# Shaping a nanobody against a Phycisphaerales response regulator

Target, a two-component system response regulator from Phycisphaerales: MSLKKILIADDEPNIRLLVQTTLEDADRQMIEACNGNEVLELARKHVPDLIILDWLMPGLHGIDVAARLRSERKTAHIPIIMLTCKSQPADMQQGREAGVSTYLVKPFSPMELLERVQEALSSSMDNNLLNQPST

Starting nanobody: QVQLVESGGGLVRPGGSLRLSCAASGSVSLILRMGWYRQAPGKQRELVARIFITGSTEYADSVKGRFTISRDNAKNAVYLQMNSLKPEDTAVYYCNAVMLDNVLYEYWGQGTQVTVSS

The two are predicted to dock like this:
């Protein structure tokens, strides 16, 4: 049951529109943020099931936003997909330390986005329910 | 350049059935969703049904249980099976597709008339 809420945060309107349109589904609600402060505000308000978060945004960068979300009990559990232009091991380590769940390297295909989101939403459900191990 | 070509409209008695078809042709890119909208005289265009790349579907409340949307990805086509038609379903039905090719494009068909009358 339930309408899944997905928060997309990117300061570029075309990227937000692309992500929103690609992920649009009858059983999903898309929430938009244009900057890091909006992400924090909307995540606290809506407690979305998934946050898709751009690394470079005006104000708070995505890595700082992720760390803050992890530090707050209300939002600490929410899976985070980081959108990034960089895939170097040091960048990936920094993201893991801040609590990023997974990455999507730009430019990404719509199919890769769909798959990563499906995995993130399924893993969150499994962890919360503790029904059966799944891969 | 993409064209959406609708077919299957016509005149039908109340309680009857029609099947609308829409195929995308030309330089068709990844289709994120396809669907049907309708516009009756003097009214705004409204969503009837749409099907997303994920396979999920959405219907207007007024058609739930009577209309079924489906797709054929190999043909870049979407279909609307309309059963138990009512005079209130009389409208021009438009095919819509949202496609991705580096950027998003939205396409509309020219429309097909559906008339439900005794």

The site on the target combines a helical surface (Leu17, Leu18, Thr21, Thr22, Pro110, Met111 and Leu114) with an acidic loop (Glu24, Asp25, Ala26 and Asp27) and the strand residue Arg28. Numbering runs sequentially along each chain and follows no antibody scheme.

All structures and binding effects described here are computed predictions, not laboratory measurements. Each round makes one mutation in the parent, the best nanobody so far.

## CDR1 and CDR2 at the edge of the helices

Round 1 makes p.Leu32Gln in CDR1. The starting design has no reliable bound pose, so Leu32 has no assignable contacts. Does the mutation enhance binding?

Prediction: Yes, binding is enhanced, and this variant becomes the parent. Gln32 hydrogen-bonds to the backbone of target Thr21, Thr22 and Glu24 and rests against both threonines. Its amide probably anchors the nanobody where the helix ends and backbone groups are exposed, which leucine's hydrocarbon side chain cannot do.

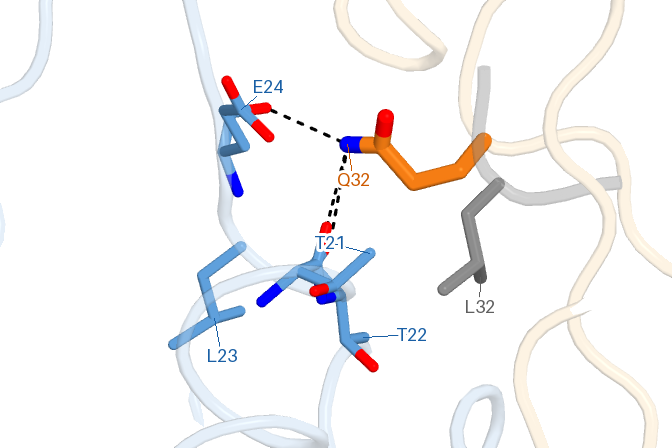
The p.Leu32Gln mutation beside target Thr21, Thr22, Leu23 and Glu24, with the old side chain gray, the new one orange and target residues blue. Throughout, dashed lines are the polar contacts of just the one model drawn; the discussion ignores those that don't recur across predictions.

Round 2 makes p.Phe52Tyr in CDR2, where Phe52 lies against target Glu24, Asp25 and Ala26. Should this variant count as a downgrade from the parent?

Prediction: No, it is essentially a lateral move, and the parent stays. Tyr52 keeps the same packing and adds a hydrogen bond to target Glu24. That bond may only repay the cost of taking the hydroxyl out of water.

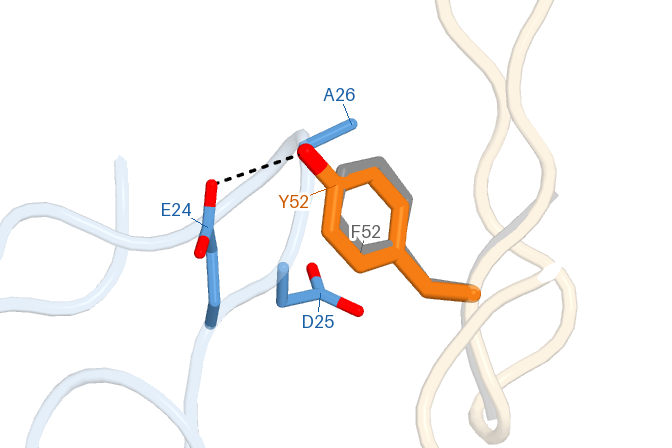
The p.Phe52Tyr mutation with target Glu24, Asp25 and Ala26.

Round 3 makes p.Ile53Phe in CDR2, where Ile53 only grazes target Leu114. Does the variant lose or gain affinity?

Prediction: Neither gain nor loss is expected, so Ile53 stays. Phe53 sits more fully against target Leu114, but binder Leu30 loses contact with target Pro110. The two changes may cancel.

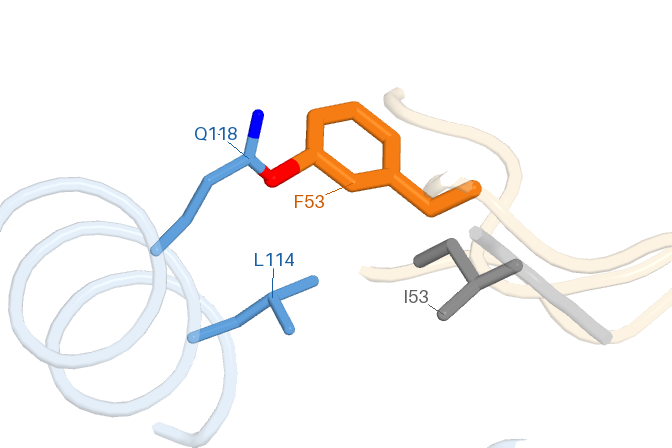
The p.Ile53Phe mutation with target Leu114 and Gln118.

## The start of CDR3

Round 4 makes p.Val98Arg, replacing a valine that just brushes target Thr21. Would this hurt how the nanobody sticks?

Prediction: No, it should help greatly, and the variant carrying Gln32 and Arg98 becomes the parent. Arg98 lies against target Thr21 and forms a salt bridge with Glu24. The pose shifts, bringing binder Leu100 onto target Met111 and Leu114, and binder Val103 onto target Thr21. In exchange, binder Leu30 leaves target Pro110, and binder Gln32 gives up its packing against the threonines. Arginine's reach and positive charge seem well matched to the acidic loop, though the new CDR3 packing may also contribute.

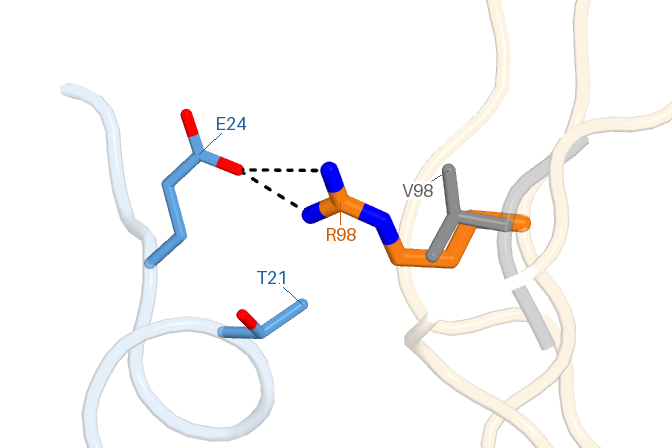
The p.Val98Arg mutation with target Thr21 and Glu24.

Round 5 makes p.Met99Asp, at a position with no lasting target contact. Is binding enhanced?

Prediction: No, binding is diminished, and Met99 stays. Asp99 also makes no lasting contact. Binder Arg98 gains a hydrogen bond to the backbone of target Thr21, while binder Leu100 loses target Met111. The effect looks indirect, perhaps through a change in CDR3 shape or repulsion from the acidic site.

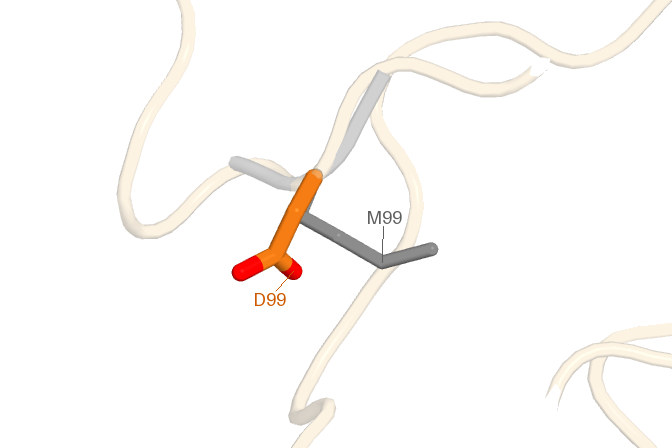
The p.Met99Asp mutation, with no target residue near enough to draw.

## CDR2 along the acidic loop

Round 6 tries p.Phe52Tyr again, now in the parent carrying Arg98. Phe52 still covers target Glu24, Asp25 and Ala26. Is the variant a downgrade in this setting?

Prediction: No, it is again a lateral move, and Phe52 stays. Tyr52 covers the same residues, this time without the hydrogen bond. Both rounds suggest that the ring does the work and the hydroxyl adds little.

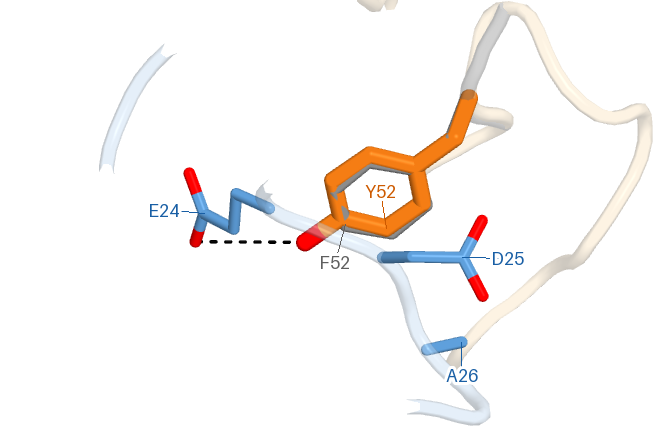
The p.Phe52Tyr mutation beside target Glu24, Asp25 and Ala26.

Round 7 makes p.Ser56Trp. Ser56 hydrogen-bonds to target Asp25 and to the backbone of Ala26. Is affinity lost or gained?

Prediction: Much affinity is lost, and Ser56 stays. The variant has no dependable pose, so its contacts cannot be read. Tryptophan lacks the serine hydroxyl and is probably too bulky to sit so close to the loop.

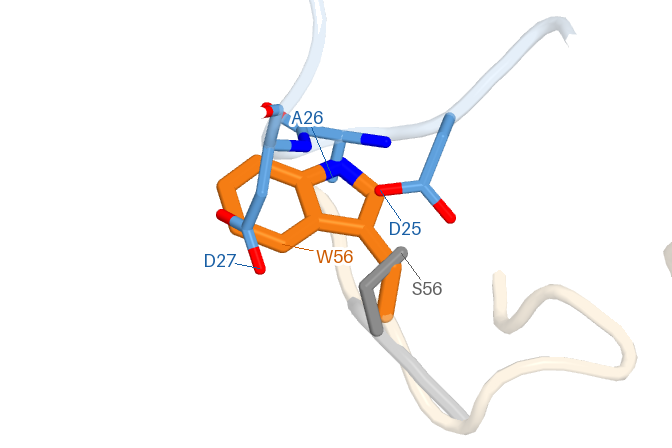
The p.Ser56Trp variant laid onto the parent's pose, with target Asp25, Ala26 and Asp27.

## CDR3 on the helical surface

Round 8 makes p.Leu100Met. Leu100 nestles against target Pro110, Met111 and Leu114. Would the mutation hurt binding?

Prediction: No, it likely has no real effect, and Leu100 stays. Met100 covers the same patch. Binder Arg98 gains a hydrogen bond to the backbone of target Thr21, and binder Val103 reaches target Pro110, with no net benefit. The patch apparently accepts either of these similarly sized hydrophobic side chains.

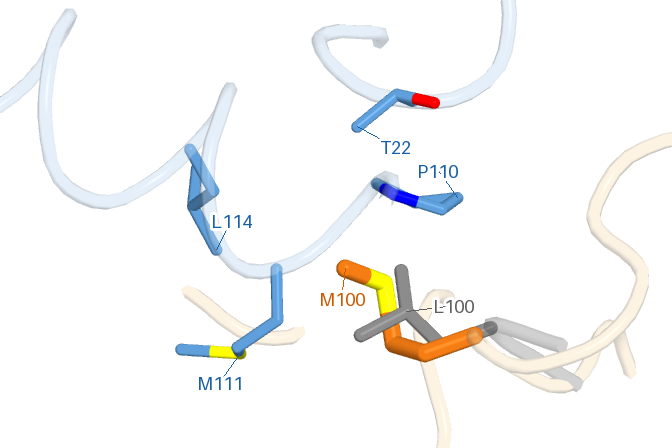
The p.Leu100Met mutation with target Thr22, Pro110, Met111 and Leu114.

Round 9 makes p.Leu104Ile. Leu104 rests on target Leu17 and Thr21. Does its isomer enhance binding?

Prediction: No, binding is diminished, and Leu104 stays. Ile104 touches the same residues, but binder Leu100 loses target Met111 and Leu114, and binder Val103 loses target Thr21. New contacts from binder Leu30, Gln32 and Glu58 to target Pro110, Thr22 and Ala26, respectively, do not compensate. Branching nearer the backbone may tilt CDR3 away from the helices.

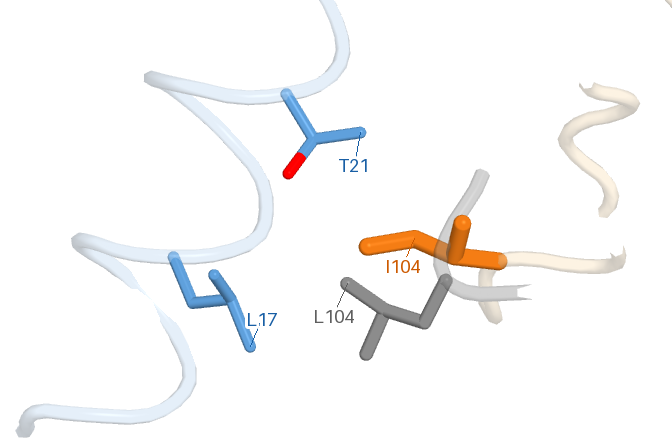
The p.Leu104Ile mutation with target Leu17 and Thr21.

## Around target Glu24 and Asp25

Round 10 makes p.Arg50Met in CDR2. Arg50 forms a salt bridge with target Glu24. Should the variant be considered a downgrade?

Prediction: No, it is about level with the parent, which stays. Met50 makes no persistent target contact, so this salt bridge appears dispensable, perhaps because binder Arg33 and Arg98 also pair with target Glu24.

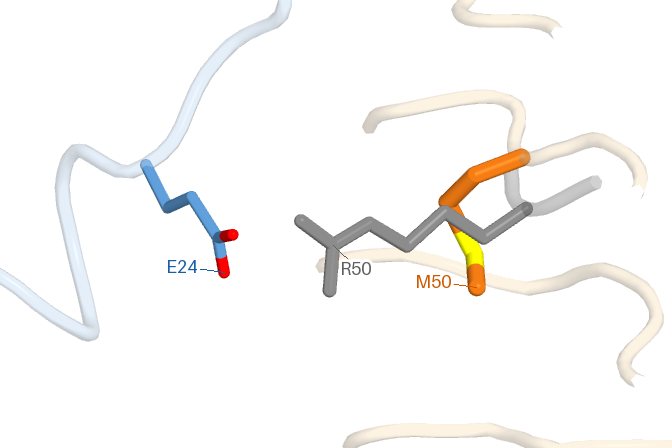
The p.Arg50Met mutation with target Glu24.

Round 11 makes p.Arg98Phe in CDR3. Arg98 leans on target Thr21 and pairs with the charge of Glu24. Does the variant lose or gain affinity?

Prediction: It loses a great deal, and Arg98 stays. Phe98 finds no stable contact, and binder Leu100, Val103 and Leu104 lose target Met111, Thr21 and Leu17, respectively. With both valine and phenylalanine far behind arginine, this position seems to need a long, positive side chain that helps hold CDR3 in place.

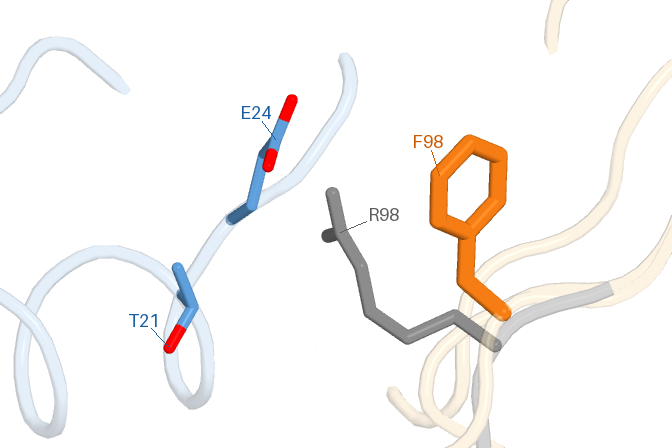
The p.Arg98Phe mutation with target Thr21 and Glu24.

Round 12 makes p.Gln32Phe in CDR1. In the parent, Gln32 hydrogen-bonds to the backbone of target Thr22 and Glu24. Would this hurt the nanobody's hold?

Prediction: Yes, it is expected to hurt badly, and Gln32 stays. Phe32 presses against target Thr21 and Thr22, and binder Val103 gains target Pro110, but the ring cannot make the amide's hydrogen bonds. As with the original leucine, a hydrophobic side chain seems a poor substitute for a slender polar one.

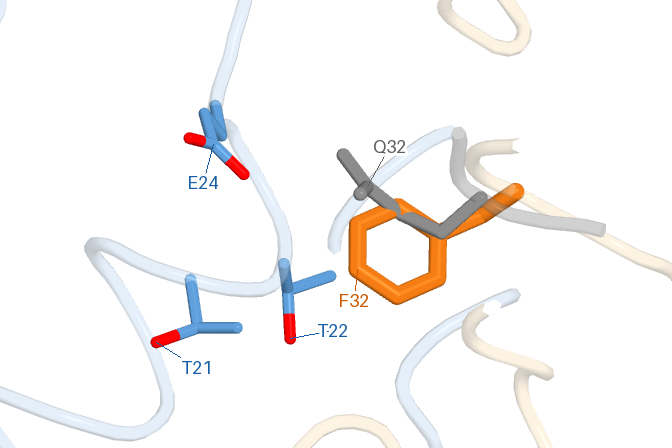
The p.Gln32Phe mutation with target Thr21, Thr22 and Glu24.

Round 13 makes p.Thr54His in CDR2. Thr54 sits against target Asp25 and hydrogen-bonds to it. Is binding enhanced by the change?

Prediction: No, it is diminished, and Thr54 stays. His54 only skims target Asp25, Arg28, Leu114 and Gln118, although binder Val103 gains target Thr22. The larger ring probably cannot reproduce the close fit of threonine's hydroxyl to the carboxylate.

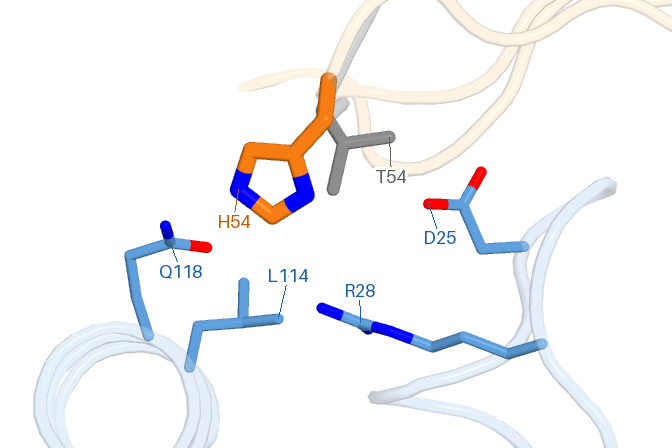
The p.Thr54His mutation with target Asp25, Arg28, Leu114 and Gln118.

Round 14 makes p.Gln32Tyr, again replacing the amide that bonds to the backbone of target Thr22 and Glu24. Is this variant a downgrade from the parent?

Prediction: Yes, a large one, and Gln32 stays. Tyr32 hydrogen-bonds to the backbone of target Thr21 and Glu24 and touches Thr22, while binder Val103 gains target Pro110. Hydrogen bonding alone therefore seems insufficient, and glutamine's size and geometry probably matter too.

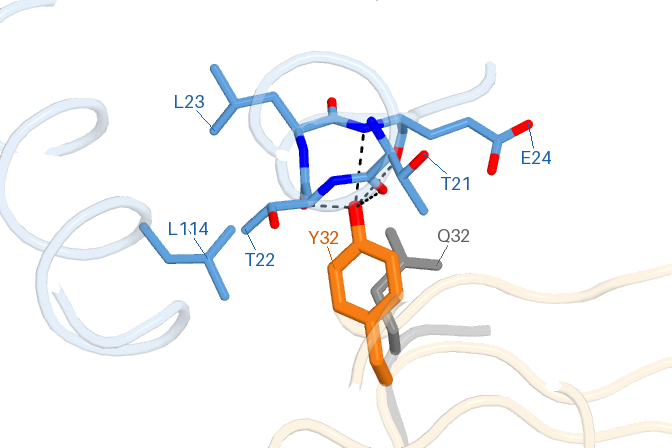
The p.Gln32Tyr mutation with target Thr21, Thr22, Leu23, Glu24 and Leu114.

## The patch around target Met111

Round 15 makes p.Leu100Asn in CDR3, where Leu100 covers target Pro110, Met111 and Leu114. Would this hurt how the nanobody sticks?

Prediction: Yes, it should hurt severely, and Leu100 stays. The variant cannot be placed on the target with confidence. Asparagine is close to leucine in shape but polar, and since methionine is tolerated, the loss of hydrophobic character is the likely cause.

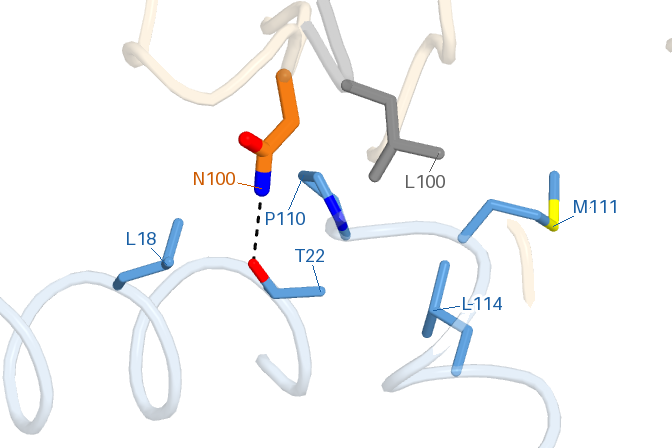
The p.Leu100Asn variant laid onto the parent's pose, with target Leu18, Thr22, Pro110, Met111 and Leu114.

## The whole interface

The best design overall comes from round 4 and carries p.Leu32Gln and p.Val98Arg. It is predicted to bind far better than the starting nanobody, and its interface is modelled with confidence.

Final nanobody: QVQLVESGGGLVRPGGSLRLSCAASGSVSLIQRMGWYRQAPGKQRELVARIFITGSTEYADSVKGRFTISRDNAKNAVYLQMNSLKPEDTAVYYCNARMLDNVLYEYWGQGTQVTVSS

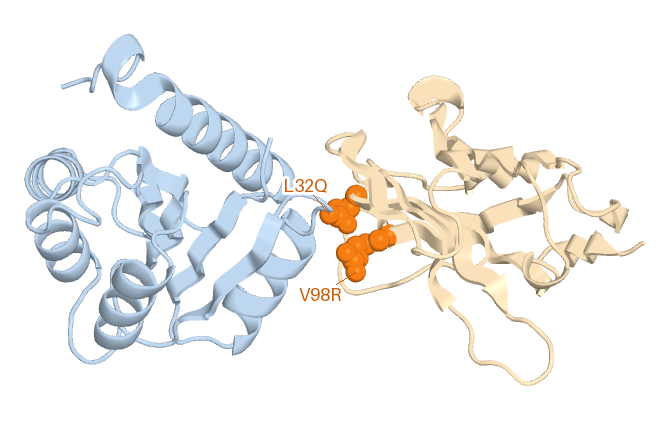
The final complex, with the target pale blue, the binder pale orange and the side chains from p.Leu32Gln and p.Val98Arg as orange spheres.

At the target's acidic loop and the adjoining helix end, the predictions favor well-fitted polar side chains. The key binder residues are Gln32, whose amide reaches the backbone of target Thr22 and Glu24, and Arg98, which pairs with target Glu24. Binder Arg33 and Arg50 also form salt bridges there, though Arg50 appears replaceable. Small hydroxyl side chains at binder positions 54 and 56 suit target Asp25, and either phenylalanine or tyrosine at 52 can cover the loop.

On the helices, the predictions favor hydrophobic packing: leucine or methionine at binder position 100 against target Pro110, Met111 and Leu114, and leucine at 104 against target Leu17 and Thr21. Binder Val103 and Ile53 add contacts to target Thr21 and Leu114, respectively.

In the binder, the predictions argue against leucine or aromatic rings at 32, hydrophobic residues at 98, bulky rings at 54 and 56, aspartate at 99, a polar residue at 100 and isoleucine at 104.